# Reshaping a minibinder against a calponin-homology domain

The starting design is a 72-residue minibinder that sits against a small patch of an arthropod calponin-homology (CH) domain-containing protein. Every structure and binding effect described here is a computational prediction, not a measurement.

Target: MAHYGIQAAVTAKTLSKRSPQVEKAVVDWVYETIGEPVPEGSFEDVLRDGVALCKLINKLKPGAVDKIATGGSGYVLMENINKFIKAAQDYGVAHDQLFRTVDLYEKKNIPEVTGGIIAVARIVSGKADYTGPQLDKWVFANN

Starting binder: GLSMLERVKLMVAAMTRAQLDAYLDEQMRILESPEMDKRPGPPPPFDVYLFLKEEYDESRARREAAGGGANQ

Co-folded model of the target and the binder:
């Protein structure tokens, strides 16, 4: 019984809470960077098919994702997300800052998704030759 | 017991080249179709899909190199 309480506390400690303000800032940055209007929907819904995220990383490093599927089964959309995750890692995001495909597609851990995208934005903010949109700096202070 | 991924890997390893190419083409058609989301029952795990997709991409690349992109 004692170990159950300790394990539950450790599990709860590794989870973070969603922030609508952070999520809006992140979505706005993603869609501004790819040059598209933000669709209607929640944070996870507007990113779920992985298309915007693949377009994002391709804008930052042309050719990072060679094919972006725009339709098909959930497998095809999860593969888009998987391609973004791998491309973000190649772009310099540390493995422990990334999220898993199911964190977005199955909504298993939206705060991890937000954090992974912020990590991409942080790398971009350090590039002297980057002239595109920047994620608002207040987002980095808490993430 | 063996996971579904391990069973699929063994099955694929036992196929001839021609059997594998045909199997991969059929599996990708099924798994990637929007109709897959409508099928009853538990879908194959994502790790099985990723394994088959990698095998499929290698099969297509080899066939395209040999045939000049006949199935684009």
């Amino acid at each position: 019984m004692a170990h159950y309480g300790i394990q539950a506390a450790v599990t709860a400690k590794t989870l973070s809470k969603r922030s609508p303000q952070v999520e809006k800032a992140v979505v706005d940055w993603v869609y501004e960077t790819i040059g598209e209007p933000v669709p209607e929907g929640s944070f996870e819904d507007v990113l779920r098919d992985g298309v915007a995220l693949c377009k994002l990383i391709n804008k930052l490093k042309p050719g990072a994702v060679d094919k972006i599927a725009t339709g098909g089964s959930g497998y095809v959309l999860m593969e888009n997300i998987n391609k973004f995750i791998k491309a973000a890692q190649d772009y310099g995001v540390a493995h422990d800052q990334l999220f898993r495909t199911v964190d977005l597609y199955e909504k298993k851990n939206i705060p991890e998704v937000t954090g992974g995208i912020i990590a991409v934005a942080r790398i971009v903010s350090g590039k002297a030759d980057y002239t595109g949109p920047q994620l608002d700096k207040w987002v980095f202070a808490n993430n | 017991g063996l996971s579904m991924l391990e069973r699929v890997k063994l099955m694929v390893a036992a196929m001839t080249r021609a059997q594998l190419d045909a199997y991969l083409d059929e599996q990708m058609r099924i798994l990637e179709s929007p109709e897959m989301d409508k099928r009853p029952g538990p879908p194959p795990p994502f790790d099985v899909y990723l394994f088959l997709k990698e095998e499929y991409d290698e099969s297509r690349a080899r066939r395209e190199a040999a045939g000049g992109g006949a199935n684009q």

The target offers a loop, Gly72 and Ser73, leading into a helix that carries Gly74, Tyr75, Val76, Met78, Glu79 and Asn82, with Thr101 nearby. The binder meets the loop with its second and third helices, and surrounds the target's Tyr75 with Leu31, Met36, Tyr49 and the backbone of Pro44. From its fourth helix, Phe46 rests on Met78 and Thr101, while Tyr49 and Lys53 meet Glu79.

Each candidate is compared with the reference, the best design up to that point. All substitutions are in the binder, and residues numbered 72 or higher belong to the target.

## Leu31→Glu + Pro44→Val + Phe46→Tyr

Leu31, in helix 2, leans on the target's Tyr75 and hydrogen-bonds to Ser73 through its backbone. Pro44, in a loop, makes a backbone hydrogen bond to Tyr75, and Phe46 covers Met78 and Thr101.

The predicted binding outcome is a large loss. No reliable pose emerges. A charge and a hydroxyl at two greasy contacts could both be costly, as could a looser loop.

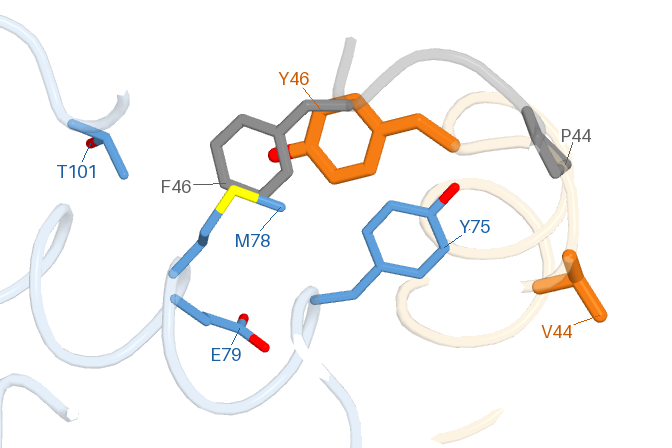
Phe46→Tyr and Pro44→Val near Tyr75, Met78, Glu79 and Thr101, with old side chains gray, new ones orange and target residues blue. Here and below, any dashes link polar atoms that lie close in one sampled model; the description keeps to bonds found in a majority of the models.

## Pro34→Lys + Tyr49→Phe + Leu50→Phe

Pro34, in helix 3, sits against the target's Gly72. Tyr49 lies on Tyr75 and Glu79, hydrogen-bonding to the latter, and Leu50 only grazes Asn82.

This variant is predicted to associate far less readily than the reference. Its placement is uncertain, so the lost proline, the missing hydroxyl and the added bulk cannot be told apart.

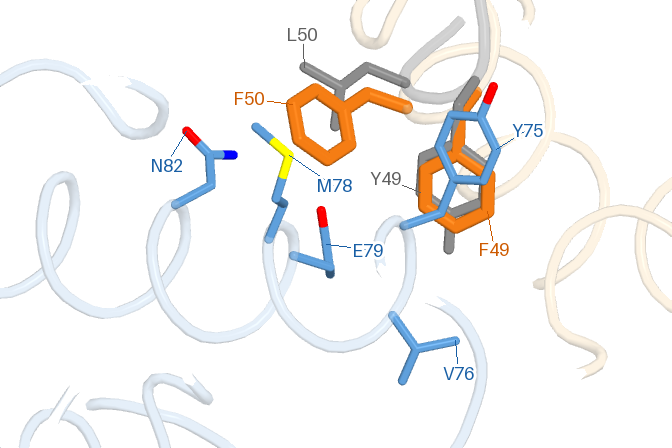
Tyr49→Phe and Leu50→Phe beside the target's Tyr75, Val76, Met78, Glu79 and Asn82.

## Pro45→Leu + Phe46→Gly

Pro45 brushes the target's Tyr75 from the loop, just before Phe46 and its contacts with Met78 and Thr101.

Calculations indicate that the pair strongly disfavors complex formation, and they settle on no clear arrangement. Glycine removes the whole aromatic side chain, and both substitutions probably make this stretch floppier.

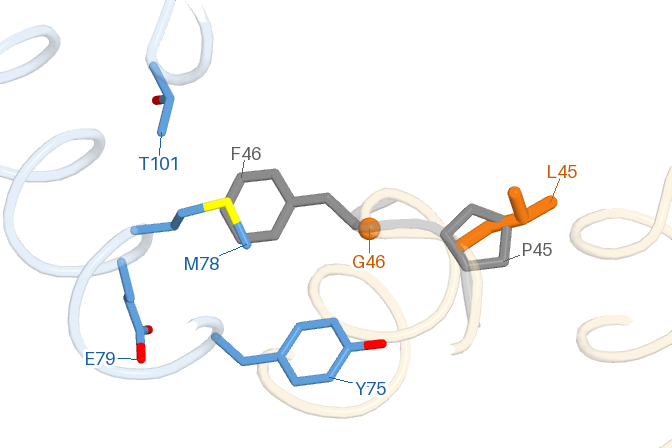
Phe46→Gly and Pro45→Leu, laid onto the earlier pose, with the target's Tyr75, Met78, Glu79 and Thr101.

## Met28→Ile + Ser33→Thr

Met28, in helix 2, has no lasting contact with the target. Ser33, in the turn after that helix, just reaches the target's Ser73.

With these substitutions, the complex is expected to be more stable, and both carry into a new reference. Ile28 stays off the interface and Thr33 remains marginal, so their own contacts do not explain the gain. Elsewhere in this model, Lys53 forms a salt bridge with Glu79, and Phe46 also reaches Asn82.

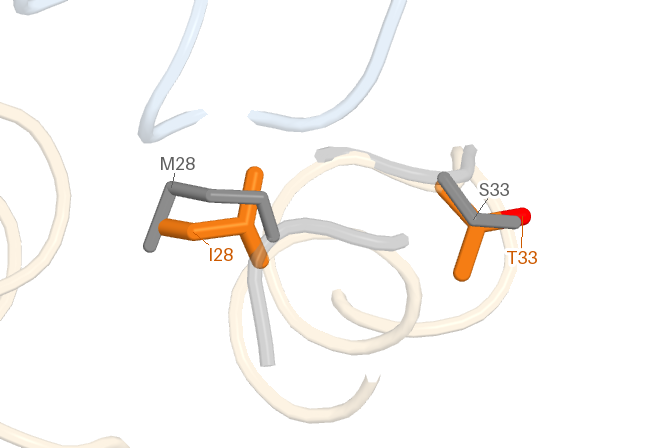
Ser33→Thr and Met28→Ile, with no target residue close enough to draw.

## Pro45→Ala + Phe46→Leu + Lys53→Leu

Pro45 skims the target's Tyr75, Phe46 spans Met78, Asn82 and Thr101, and Lys53 pairs with Glu79.

The combination produces much looser predicted binding, without a dependable pose. Leucine at 46 is hydrophobic but may not cover what a flat ring does, and leucine at 53 cannot make a salt bridge.

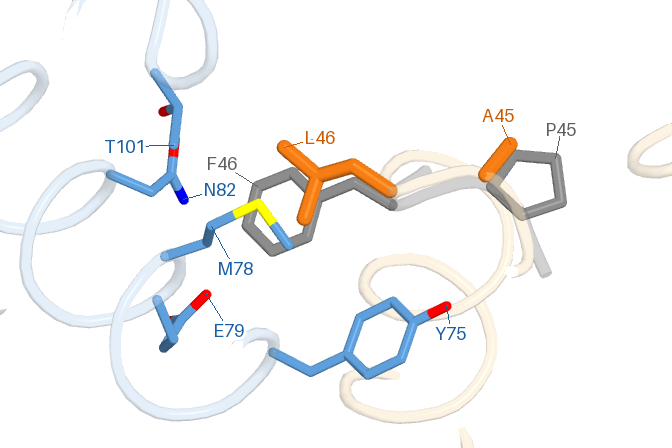
Phe46→Leu and Pro45→Ala near the target's Tyr75, Met78, Glu79, Asn82 and Thr101.

## Leu31→Ser + Asp37→His + Lys53→Asn

Leu31 flanks the target's Tyr75, and Lys53 complements Glu79. Asp37, in helix 3, nestles against Ser73 and hydrogen-bonds to the Gly74 backbone.

Against the reference, the computed result is a heavy loss, and the binder finds no convincing position. Hydrophobic packing, a hydrogen bond and a charge pair are all put at risk together, so no single culprit stands out.

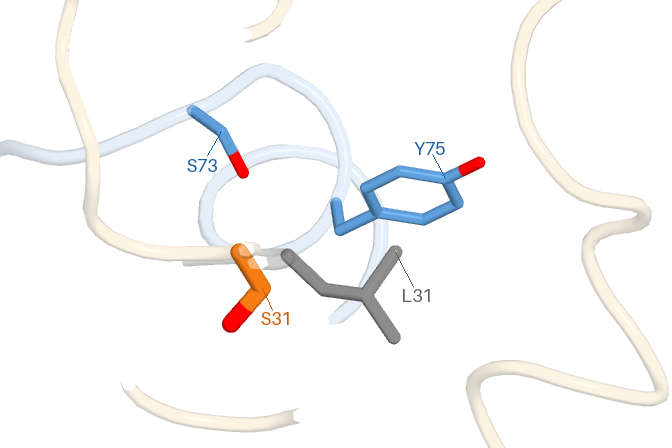
Leu31→Ser, laid onto the earlier pose, beside the target's Ser73 and Tyr75.

## Lys9→Met + Pro43→His

Lys9 lies in helix 1, off the interface. Pro43, in the proline-rich loop, has only glancing contact with the target's Tyr75.

The modelled variant associates more readily and becomes the reference, keeping both substitutions. Met9 makes no consistent target contact, and His43 is as peripheral as the proline was. The contacts leave this gain unexplained.

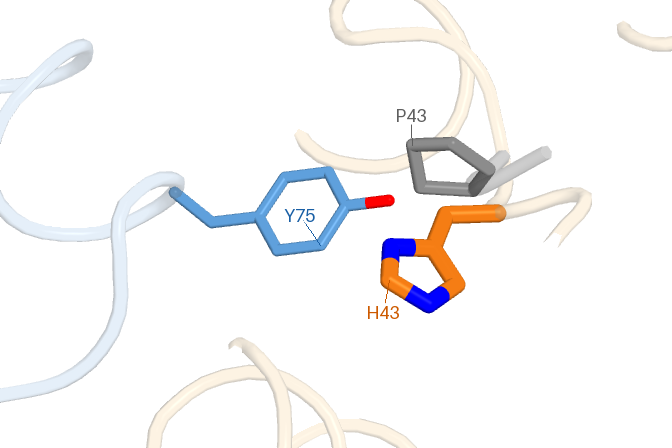
Pro43→His next to the target's Tyr75.

## Glu32→Tyr + Pro45→Gly

Glu32, in helix 2, shares a backbone-to-backbone hydrogen bond with the target's Ser73 and rests on Val76, though its charge lies near the like-charged Glu79. Pro45 is at the edge of Tyr75.

Calculations indicate that complex formation is strongly disfavored, with no trustworthy pose. Any relief of charge repulsion may be outweighed by a bulky ring at 32 or a flexible glycine in the loop.

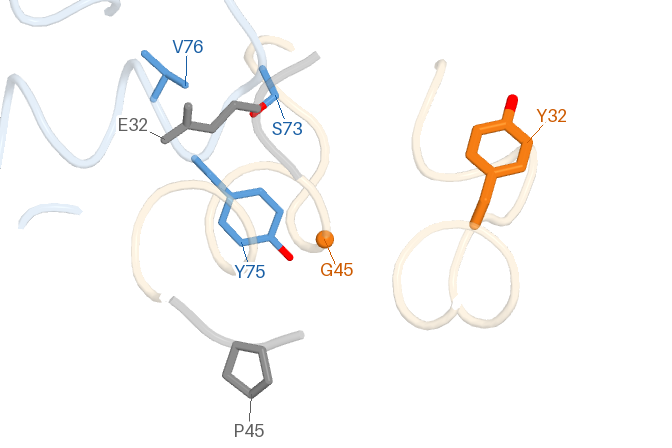
Glu32→Tyr and Pro45→Gly, laid onto the earlier pose, with the target's Ser73, Tyr75 and Val76.

## Met11→Ala + Thr16→Ser + Met36→Ala

Met11, in helix 1, and Thr16, in the following loop, do not engage the target. Met36, in helix 3, presses against Tyr75.

If the binder takes on all three, the predicted complex is far less stable. Ala36 no longer reaches Tyr75 and merely brushes Ser73, while the other two stay off the interface. Lost cover for the tyrosine is the likeliest cause, although effects on the binder's fold are possible.

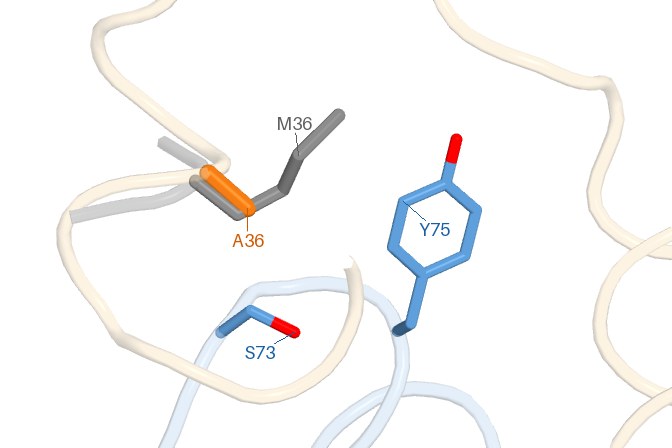
Met36→Ala near the target's Ser73 and Tyr75.

## Tyr49→Phe + Glu58→Lys + Gly69→Pro

Tyr49 contacts the target's Tyr75 and Glu79 and hydrogen-bonds to Glu79. Glu58, further along helix 4, and Gly69, in the tail, have no regular target partners.

Together these produce tighter predicted binding, and all three enter the reference. Phe49 keeps both packing contacts without the hydrogen bond, and Lys58 and Pro69 remain out of contact. Credit cannot be assigned, but the hydroxyl appears dispensable. That points to Pro34→Lys or Leu50→Phe as the trouble in the earlier candidate containing Phe49.

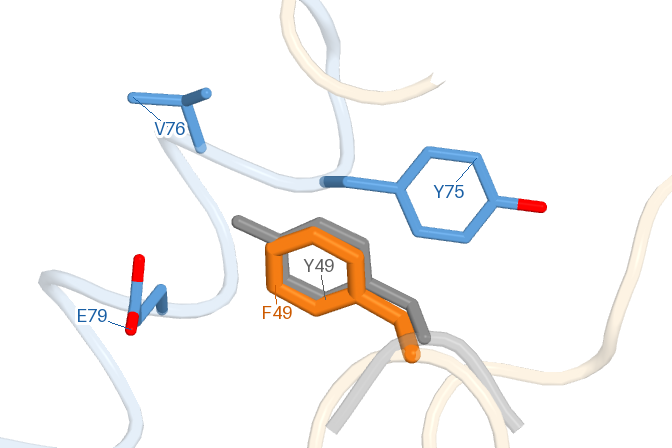
Tyr49→Phe with the target's Tyr75, Val76 and Glu79.

## Glu32→Gln + Met36→Phe + Lys53→Gln

Glu32 touches the target's Ser73 and Val76 and sits near Glu79. Met36 lies against Tyr75, and Lys53 bridges to Glu79.

The predicted outcome is a loss. Gln32 keeps the backbone bond and Val76 contact while shedding the charge clash, and Phe36 still meets Tyr75. Gln53, however, hardly reaches Glu79. The missing salt bridge is a plausible cause, though Phe36 may also fit less well.

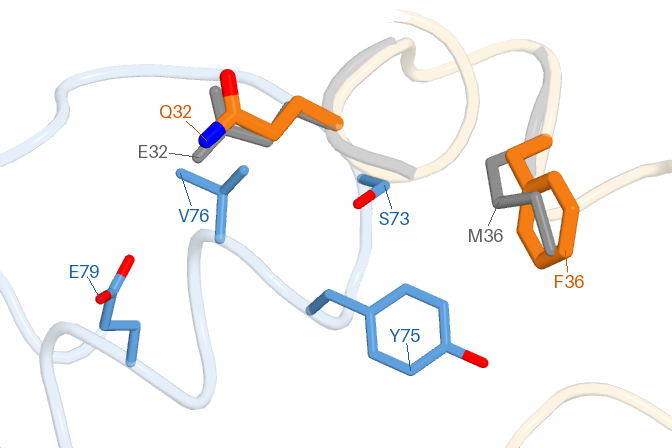
Glu32→Gln and Met36→Phe among the target's Ser73, Tyr75, Val76 and Glu79.

## Asp37→Glu + Pro69→Gly

Asp37 holds the target's Ser73 and the Gly74 backbone. Pro69, which makes no stable target contact, returns to its starting glycine.

This variant is computed to associate less readily. Glu37 loses the hydrogen bond and only skims Gly74 and Tyr105, while the binder's Pro44 gains packing on Tyr75. The longer acid may suit this spot less well, but the tail reversion could contribute too.

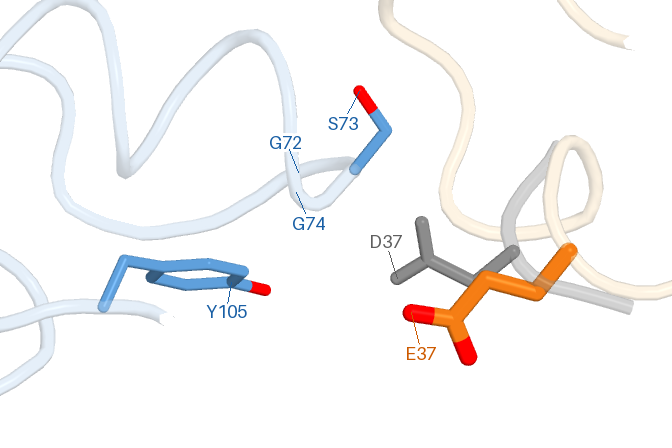
Asp37→Glu near the target's Gly72, Ser73, Gly74 and Tyr105.

## Thr33→Val + Phe46→Lys

Thr33 lightly touches the target's Ser73. In the current reference, Phe46 lies across Met78, Glu79, Asn82 and Thr101.

Calculations indicate that these substitutions strongly disfavor the complex, leaving its geometry unresolved. Even with Glu79 nearby, a flexible, charged lysine is probably a poor stand-in for a broad nonpolar ring.

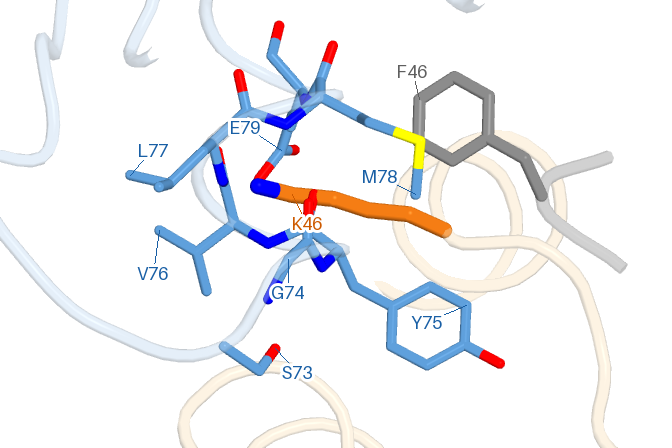
Phe46→Lys, laid onto the earlier pose, with target residues Ser73 through Glu79.

## Met36→Phe + Asp37→Ser

In helix 3, Met36 supports the target's Tyr75, and Asp37 engages Ser73 and Gly74.

Given both substitutions, the modelled complex is much less stable. Phe36 maintains contact with Tyr75 and the binder's Leu50 settles onto Asn82, but Ser37 makes only faint contact with Ser73 and Gly74 and loses the hydrogen bond. The larger drop than in the previous Phe36 candidate suggests that this bond matters.

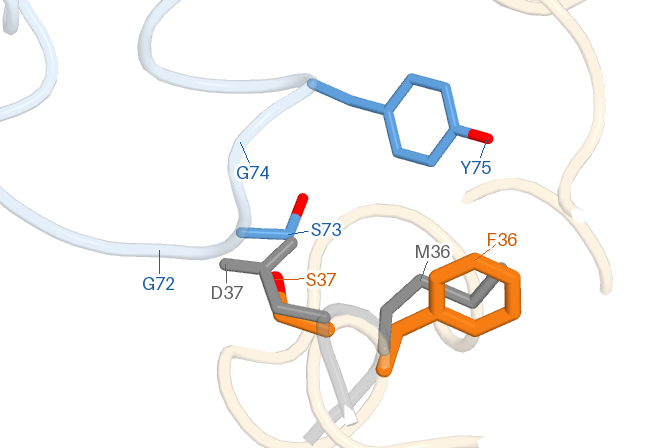
Asp37→Ser and Met36→Phe beside the target's Gly72, Ser73, Gly74 and Tyr75.

## Leu31→Ala + Asp37→Glu

Leu31 bonds to the target's Ser73 through its backbone and packs against Tyr75. Asp37 contacts Ser73 and bonds to Gly74.

The pair produces far looser predicted binding. This time Glu37 preserves both of the aspartate's contacts, so glutamate can make them. Ala31 keeps its backbone bond but loses Tyr75, and the binder also gives up the Glu32–Ser73 bond and the Pro34–Gly72 contact. Leucine's bulk probably helps seat this whole segment, though the longer Glu37 might also shift it.

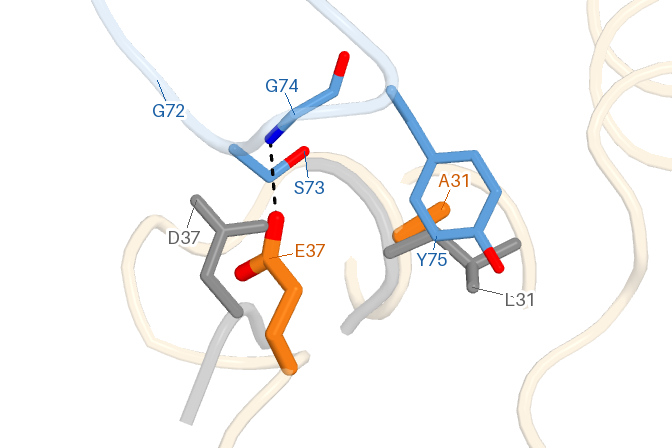
Asp37→Glu and Leu31→Ala with the target's Gly72, Ser73, Gly74 and Tyr75.

## Thr33→Ser + Phe46→Tyr

Thr33, at the fringe of the target's Ser73, reverts to serine. Phe46 covers Met78, Glu79, Asn82 and Thr101.

The predicted outcome is a large loss, with no well-defined pose. Since the starting design docks with Ser33, suspicion falls mainly on Tyr46. Its hydroxyl may lack room or a hydrogen-bonding partner.

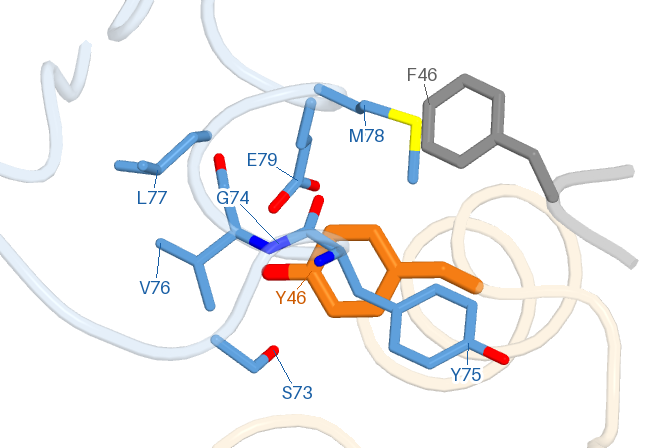
Phe46→Tyr, laid onto the earlier pose, with target residues Ser73 through Glu79.

## The final design and what this target wants

The best design carries Lys9→Met + Met28→Ile + Ser33→Thr + Pro43→His + Tyr49→Phe + Glu58→Lys + Gly69→Pro. It is predicted to bind far better than the starting design, with a confidently modelled interface.

Final binder: GLSMLERVMLMVAAMTRAQLDAYLDEQIRILETPEMDKRPGPHPPFDVFLFLKEEYDKSRARREAAGGPANQ

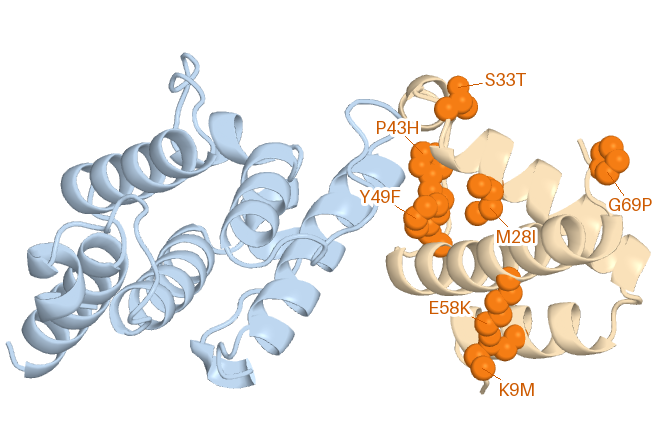
The final complex, with the target pale blue, the binder pale orange and side chains that differ from the start as orange spheres.

Most of the retained substitutions lie outside the main interface, and contacts do not explain their benefit. Because substitutions always came in groups, preferences at individual positions are inferences.

The predictions favor a hydrophobic collar around the target's Tyr75, made of Leu31, Met36 and an aromatic ring at 49, where phenylalanine is enough. They favor phenylalanine at 46, over Met78 and Thr101: every candidate with glycine, leucine, lysine or tyrosine there loses its pose. On the polar side, they favor Asp37 bonding to the Gly74 backbone and a positive Lys53 opposite Glu79. Backbone bonds from binder positions 31 and 32 to Ser73, and from 44 to Tyr75, complete the interface, along with Pro34 against Gly72.

The predictions argue against small or polar residues at 31, trimming 36 to alanine, replacing Asp37 and removing the charge at 53. Pro45 also looks safest left alone, although it only ever changed alongside a key contact residue.